The target is a DUF4878 domain-containing protein from Parasphingopyxis.

Target sequence: MKSLFKFFAPVLFAVAAACSGGGGGGPGDVVEDFNMALAEGDVDAAIEHIQPSQRDAVRPKLEMVAPMAASQLEAQGGIDSIEVTNEEISEDGNTATVSYTVTFGNGETSEDQDTLTMVDGTWYVGMEG

Starting nanobody, numbered sequentially along the chain: QVQLVESGGGLVQAGGSLRLSCAASGFTSYLITTHWYRQAPGKEREWVAAISDDGGITHYADSVKGRFTISRDNAKNTVYLQMNSLKPEDTAVYYCNVFAYKLPGSFDDYWGQGTQVTVSS

Folding the sequences together gives this model.
Amino acid sequence: MKSLFKFFAPVLFAVAAACSGGGGGGPGDVVEDFNMALAEGDVDAAIEHIQPSQRDAVRPKLEMVAPMAASQLEAQGGIDSIEVTNEEISEDGNTATVSYTVTFGNGETSEDQDTLTMVDGTWYVGMEG
Amino acid sequence: QVQLVESGGGLVQAGGSLRLSCAASGFTSYLITTHWYRQAPGKEREWVAAISDDGGITHYADSVKGRFTISRDNAKNTVYLQMNSLKPEDTAVYYCNVFAYKLPGSFDDYWGQGTQVTVSS
């Protein structure tokens, strides 16, 4: 169940996924959770996916863009699904690259890629301040 | 291709003023925000101020509110940080940062090389 939906009804995305959903493990899951939080304008949820040492520096970036992103997404019909299409973890285990496809409610799609960093056993989006 | 060029740093007496400039170009189709960060010796880099690409939204760190003003001139693709009533505690390297967010998830983060501001007492 994703806390990103404000209607208290879980909307199961058709993330087909080779990526198992659920709590908090892999880099793909982190990317999905981060992007859904931003799509809902929930900076408090999104910042939890930024490594603790960077949160004070990054929060202003998220606070500036989140309301603009939420407004733009509303015009596209929201996010219908995020499908992780590839997940590459570096040989030392400390970075990952996640590729994914977003389907919007208006039927448009976008392909994107995020880089993540492992810190103390937890994957974080590689955003810095 | 994104290009960021900072200028305007220098040495100034406490109570004085400086204006920093950040010329930035090369963005399309992104939600663009421009930020100033600063890093004092031995300290972590900290956020100072931000402005949206149309100039309609600005934010400031509490430590600089009322003394610093961020603005932009879109004809010149330049963001300014007017720093008034400078204190020795404002001594730092100041960095321009452009955060370009493509909805959803994709983002780019561009940094200038920094410009030194030194405030003597």

All structures and outcomes here are predicted by a model, not measured in an experiment.

What happens when the nanobody takes F107A and D108A in CDR3? Predicted binding is much weaker than for the starting design, which remains the parent sequence. The F107 ring rests on the target's V125 and M127, whereas alanine only grazes target D114 and M127. Framework R45 also loses its hydrogen bond to the backbone of target G129. Position 108 makes no steady contact either way, so the lost hydrophobic bulk at 107 is the likelier cause.

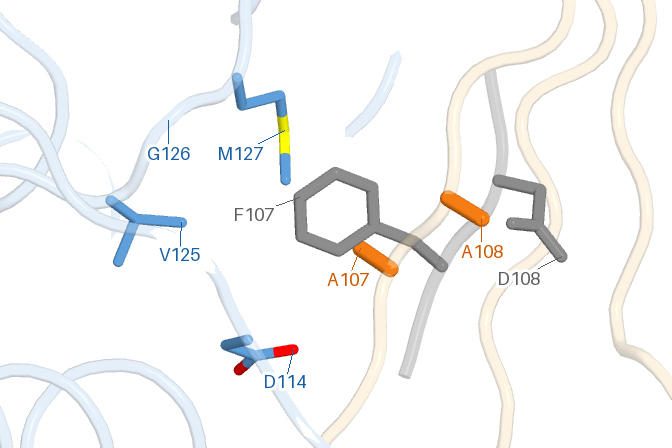
F107A and D108A near target D114, V125 and M127, with old side chains in gray, new ones in orange and target residues in blue. These views use one predicted model apiece and draw its polar contacts as dashes; the description keeps to bonds found in a majority of the models.

How does a candidate with L31G in CDR1 and F99I in CDR3 fare? It comes out far behind in the prediction. L31 lies against the target's helical M68 and A69, while glycine barely reaches M68. F99 spans target K61, V65 and M127, and isoleucine keeps only K61. Both substitutions uncover hydrophobic surface, so either could be responsible.

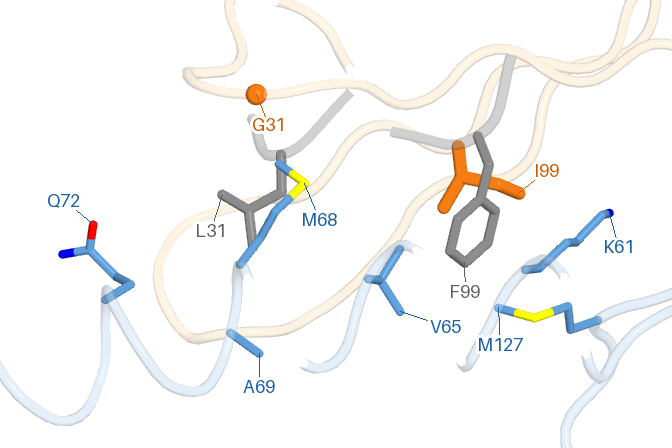
L31G and F99I, with target K61, V65, M68, A69 and M127.

What about K102R with P104G, both in CDR3? The pair is predicted to weaken binding. Arginine preserves the lysine's salt bridge to target D112, but glycine gives up the proline's packing on target I79, V102 and F104. Framework Y37 also loses its contacts with target A57 and G129. This candidate alone cannot tell us which substitution is costly.

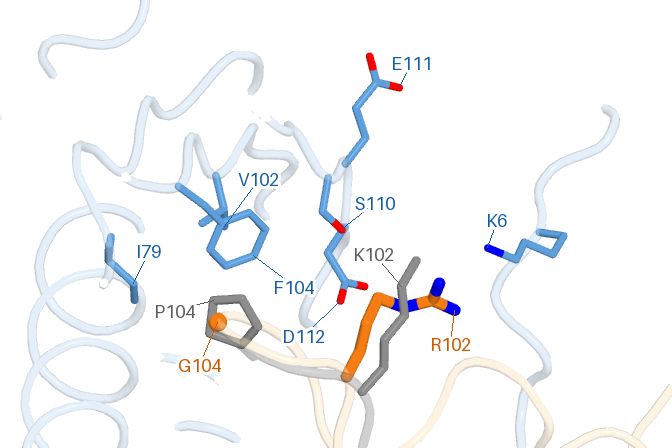
K102R and P104G, with target I79, V102, F104 and D112.

Suppose we combine T33K in CDR1 with F107H? Predicted affinity is far lower, and the model cannot place the nanobody with confidence. In the parent sequence, T33 sits against target M64, and F107 against target V125 and M127. A charged lysine and a polar histidine may suit these greasy surfaces poorly, though there are no reliable new contacts to check.

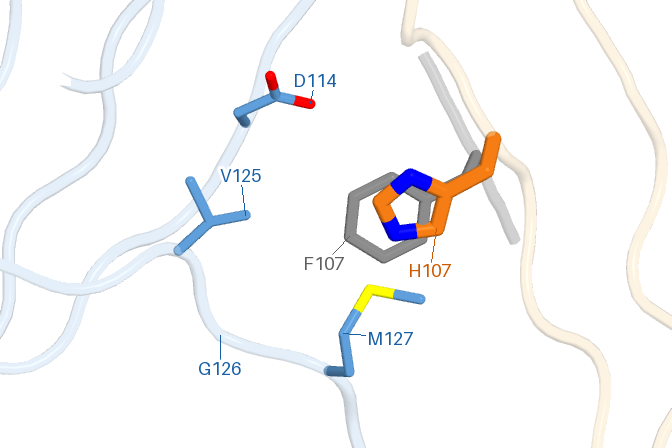
F107H, with target D114, V125 and M127.

What do A50V in CDR2 and L103D in CDR3 do? Together they are predicted to diminish binding. Valine packs on target M64, just as alanine does. The bigger difference is at 103, where leucine lies along the target helix at A69, Q72 and L73, and aspartate instead hydrogen-bonds to target S110 on a strand. One polar bond is probably a poor trade for that packing.

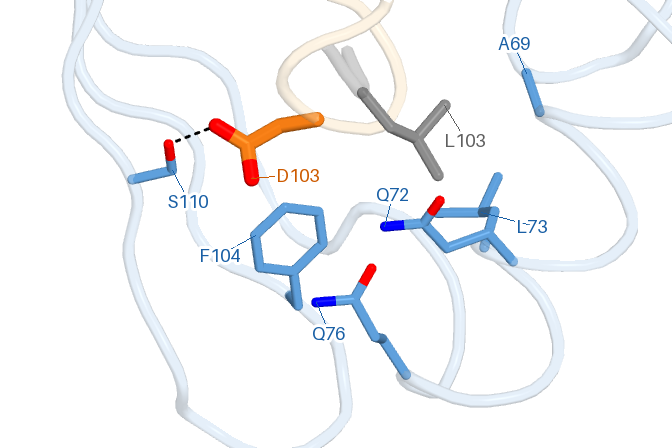
L103D, with target A69, Q72, L73 and S110.

How does the nanobody respond to T33I with S52N in CDR2? Predicted binding is much weaker, and no dependable binding arrangement emerges. In the parent sequence, T33 packs on target M64 and S52 just brushes it. Both replacements are larger, so crowding against the target helix is a possible explanation.

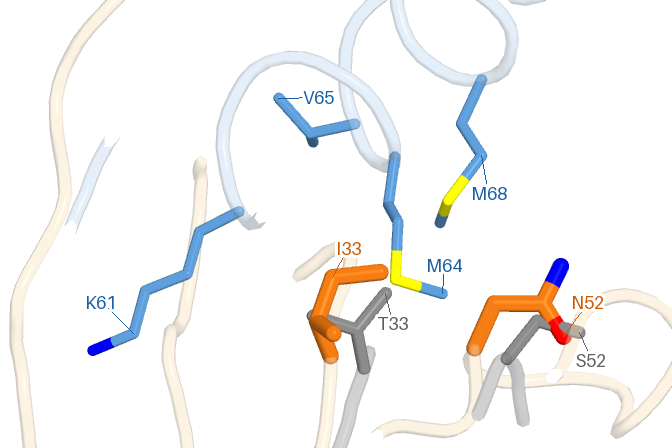
T33I and S52N, with target K61, M64, V65 and M68.

And if I57L in CDR2 accompanies P104G? This candidate comes out ahead in the prediction and becomes the parent sequence. Leucine packs on target M64 as isoleucine does, and the nanobody's H35 now joins it there. Glycine again surrenders the proline's packing, and neighboring G105 loses a backbone hydrogen bond to target N35, so the contacts do not readily explain the gain. Since P104G came out behind alongside K102R, its partner evidently matters: I57L may help, K102R may hurt, or both.

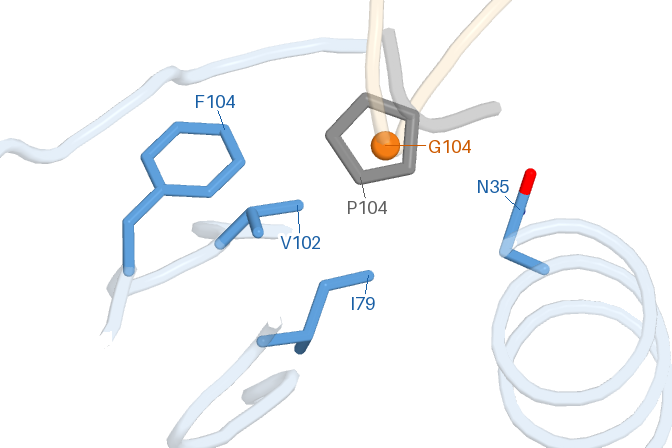
P104G, with target N35, I79, V102 and F104.

From this parent sequence, where do T33V and F107I lead? Predicted affinity is lower. Valine keeps the threonine's contact with target M64 and adds V65, while isoleucine keeps target M127 and trades V125 for F34. Elsewhere, the nanobody's H35 leaves target M64, and its Y37 leaves target A57. With gains and losses so mixed, the contacts identify no clear cause.

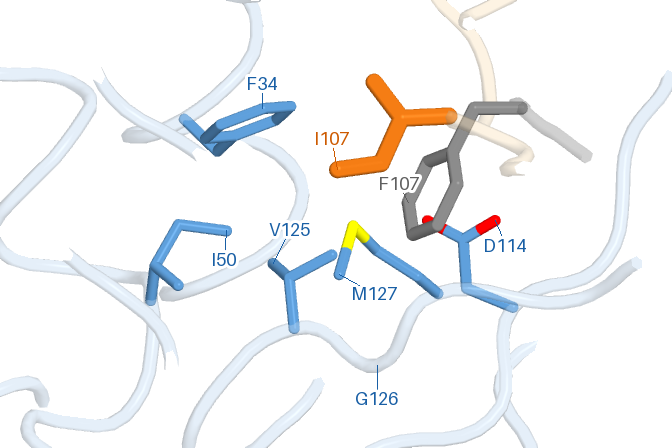
F107I, with target F34, V125 and M127.

What is the effect of S52Y with L103W? The combination is predicted to weaken binding greatly. Tyrosine keeps the serine's contact with target M68, and adds packing and a hydrogen bond to the backbone at target M64. Tryptophan reaches beyond the leucine's patch to target L38, A39, I79 and F104, and hydrogen-bonds to Q72. Yet framework Y37 loses target A57 and G129. The bulky rings may shift the nanobody's seating, and a broader local footprint does not guarantee a better prediction.

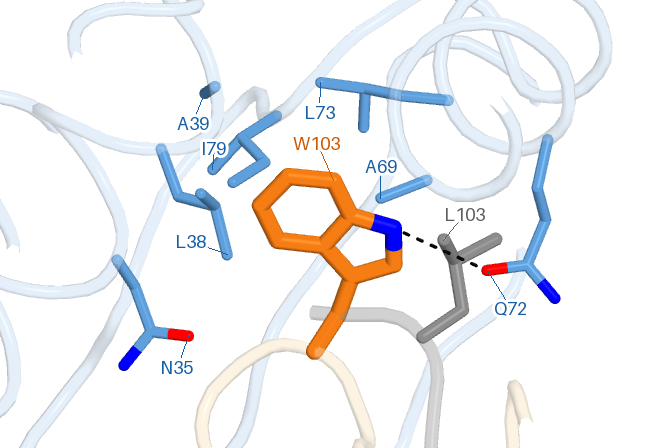
L103W, with target L38, A39, A69, Q72, L73 and I79.

How do Y101F and L103I perform together in CDR3? They come out far behind in the prediction. Y101 hydrogen-bonds to target N35 and packs on target L38, V65 and A69; phenylalanine, lacking the hydroxyl, keeps only V65. Isoleucine leaves the leucine's helical patch and merely skims target S110 and D112. Conservative as they look, these substitutions appear to unseat the loop.

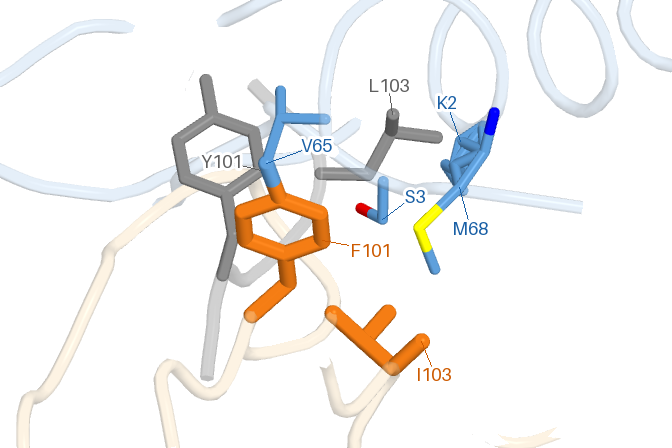
Y101F and L103I, with the old binder laid onto the new pose and target K2, S3, V65 and M68 drawn.

What follows from A50L with F99Y? Predicted binding is far weaker, and the model finds no convincing placement. In the parent sequence, A50 touches target M64, and F99 fits against target K61, V65 and M127. Leucine may be too large for the first site, or the tyrosine hydroxyl may lack a partner in the second.

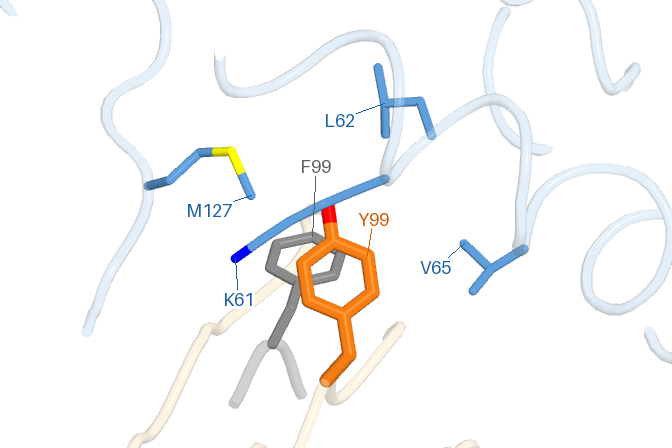
F99Y, with target K61, L62, V65 and M127.

What if the substitutions are L31T and F99E? They are predicted to diminish binding sharply, again leaving the complex uncertain. L31 now covers target V65, M68 and A69, and threonine offers less hydrophobic surface for that job. Glutamate might seem a match for target K61, but it would also put a charge beside target V65 and M127, which is probably unfavorable.

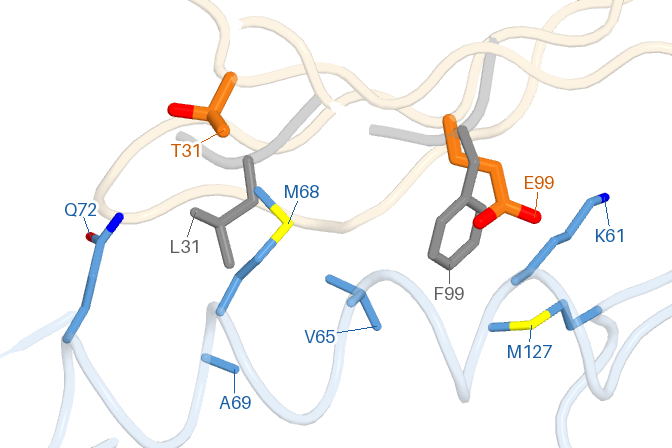
L31T and F99E, with the variant laid onto the earlier design's pose and target K61, V65, M68, A69 and M127 drawn.

How do the same positions respond to L31V and F99L? Predicted affinity is much lower here too. Valine touches target M68 and Q72 but lets go of V65 and A69. Leucine at 99 holds target K61 and V65 but misses M127. Both remain hydrophobic, which suggests that reach and shape also matter at one or both positions.

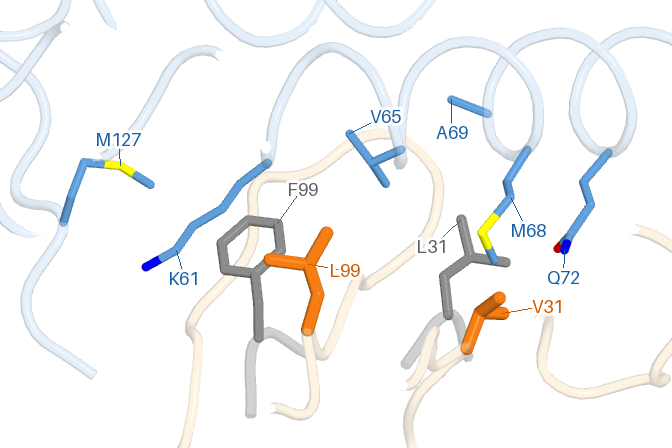
L31V and F99L, with target K61, V65, M68, A69, Q72 and M127.

Now take I51F in CDR2 with Y101I: what is the result? The candidate falls far behind in the prediction. I51 hardly touches target M64, and phenylalanine finds no steady contact. Isoleucine at 101 still packs on target L38 and V65, but loses A69 and the hydrogen bond to N35. Both replacements for Y101 forfeit that bond, hinting that it matters, although I51F could also disturb the nanobody itself.

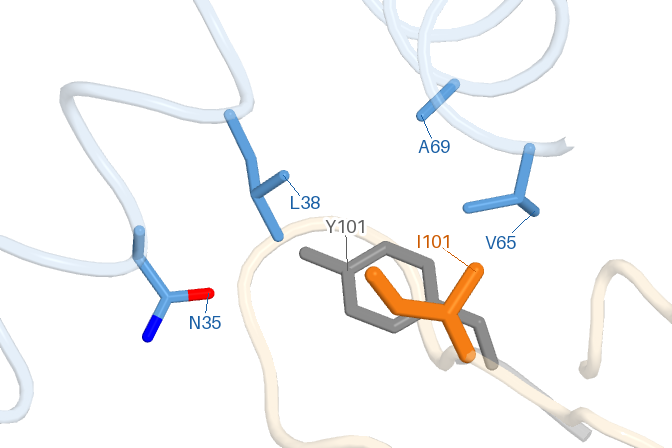
Y101I, with target N35, L38, V65 and A69.

What do S106Y and F107E bring to CDR3? Predicted binding is much weaker. S106 hydrogen-bonds to target D112 and, through the backbone, to target Y100; tyrosine loses both bonds and only packs on D112. Glutamate at 107 retains target M127, loses V125 and places a negative charge near target D114. Lost bonds and charge repulsion could both contribute.

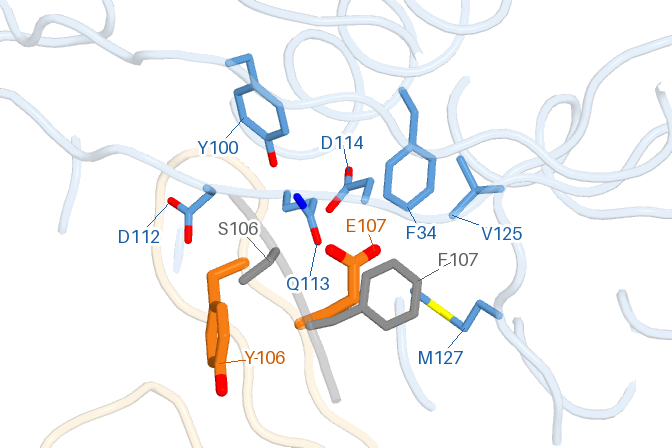
S106Y and F107E, with target Y100, D112, D114, V125 and M127.

What happens when F107I is paired with D108G? The pair is predicted to boost binding and is carried into the parent sequence. Isoleucine again exchanges target V125 for F34 while keeping M127, but this time its backbone also hydrogen-bonds to that of target E128. Glycine lightly touches target M127 and E128, where aspartate has no steady contact. The nanobody's N97 gains a hydrogen bond to target K61 and its Y37 leaves target A57, but both changes also occur in losing candidates. F107I came out behind with T33V, so glycine may help, perhaps by freeing the backbone or removing a negative charge near target E128.

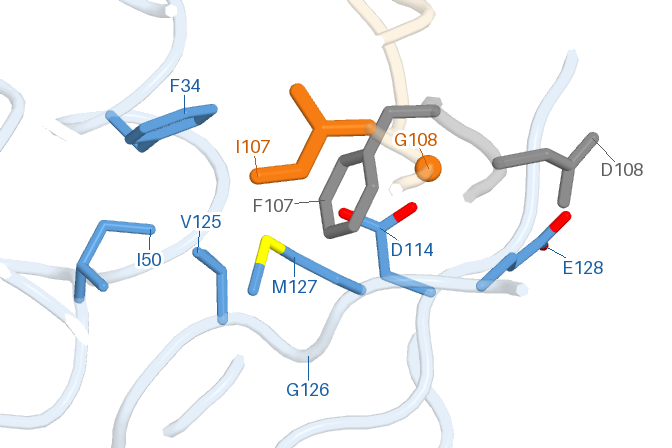
F107I and D108G, with target F34, V125, M127 and E128.

How does this parent sequence respond to I32W in CDR1 with L103T? The candidate is predicted to weaken binding. Position 32 only brushes target M68 with either side chain. Threonine at 103 keeps target A69 and L73 but no longer reaches Q72, and the nanobody's T33 slips off target V65. The smaller, more polar threonine probably covers the helix less well than leucine.

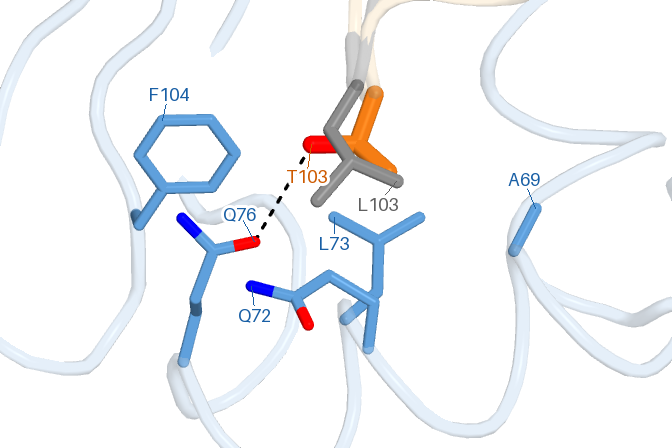
L103T, with target A69, Q72, L73 and Q76.

The best design therefore carries I57L, P104G, F107I and D108G. Its predicted binding is much stronger than that of the starting nanobody, and its interface is modelled with confidence.

Final sequence: QVQLVESGGGLVQAGGSLRLSCAASGFTSYLITTHWYRQAPGKEREWVAAISDDGGLTHYADSVKGRFTISRDNAKNTVYLQMNSLKPEDTAVYYCNVFAYKLGGSIGDYWGQGTQVTVSS

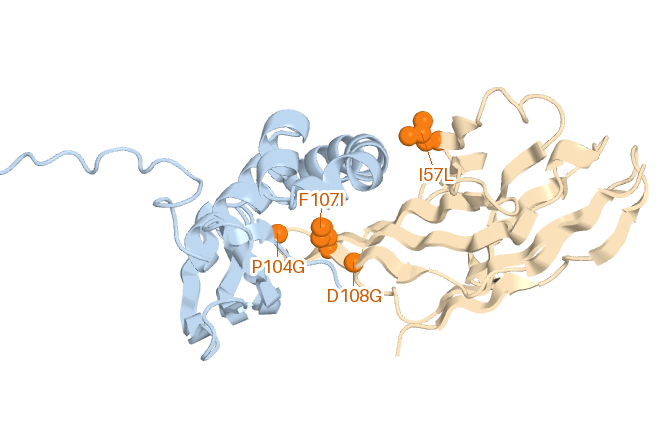
The whole final complex, with the target in pale blue, the binder in pale orange and side chains that differ from the start as orange spheres.

So what does this target want? The predictions favor well-fitted hydrophobic cover along its helical surface from V58 to L73. The nanobody supplies this with phenylalanine at 99 against target V58, K61, L62 and V65, leucine at 31 against V65, M68 and A69, and leucine at 103 against A69, Q72 and L73. Around target M64 and M68, the favored arrangement keeps the nanobody's T33, A50 and S52 small, with leucine at 57.

The favored polar contacts come from CDR3. Y101 and the backbones of glycines 104 and 105 hydrogen-bond to target N35, S106 bonds to target D112, and N97 and D109 engage target K61. At 107, the predictions favor a substantial hydrophobic side chain against target M127, best of all isoleucine followed by glycine, with the backbone paired to target E128.

They disfavor charges on the hydrophobic patches, an acid near target D114, extra bulk at nanobody positions 33, 50, 52 and 106, and every tested replacement of L31, F99, Y101 or L103. Because all substitutions come in pairs, these preferences for individual positions remain inferences.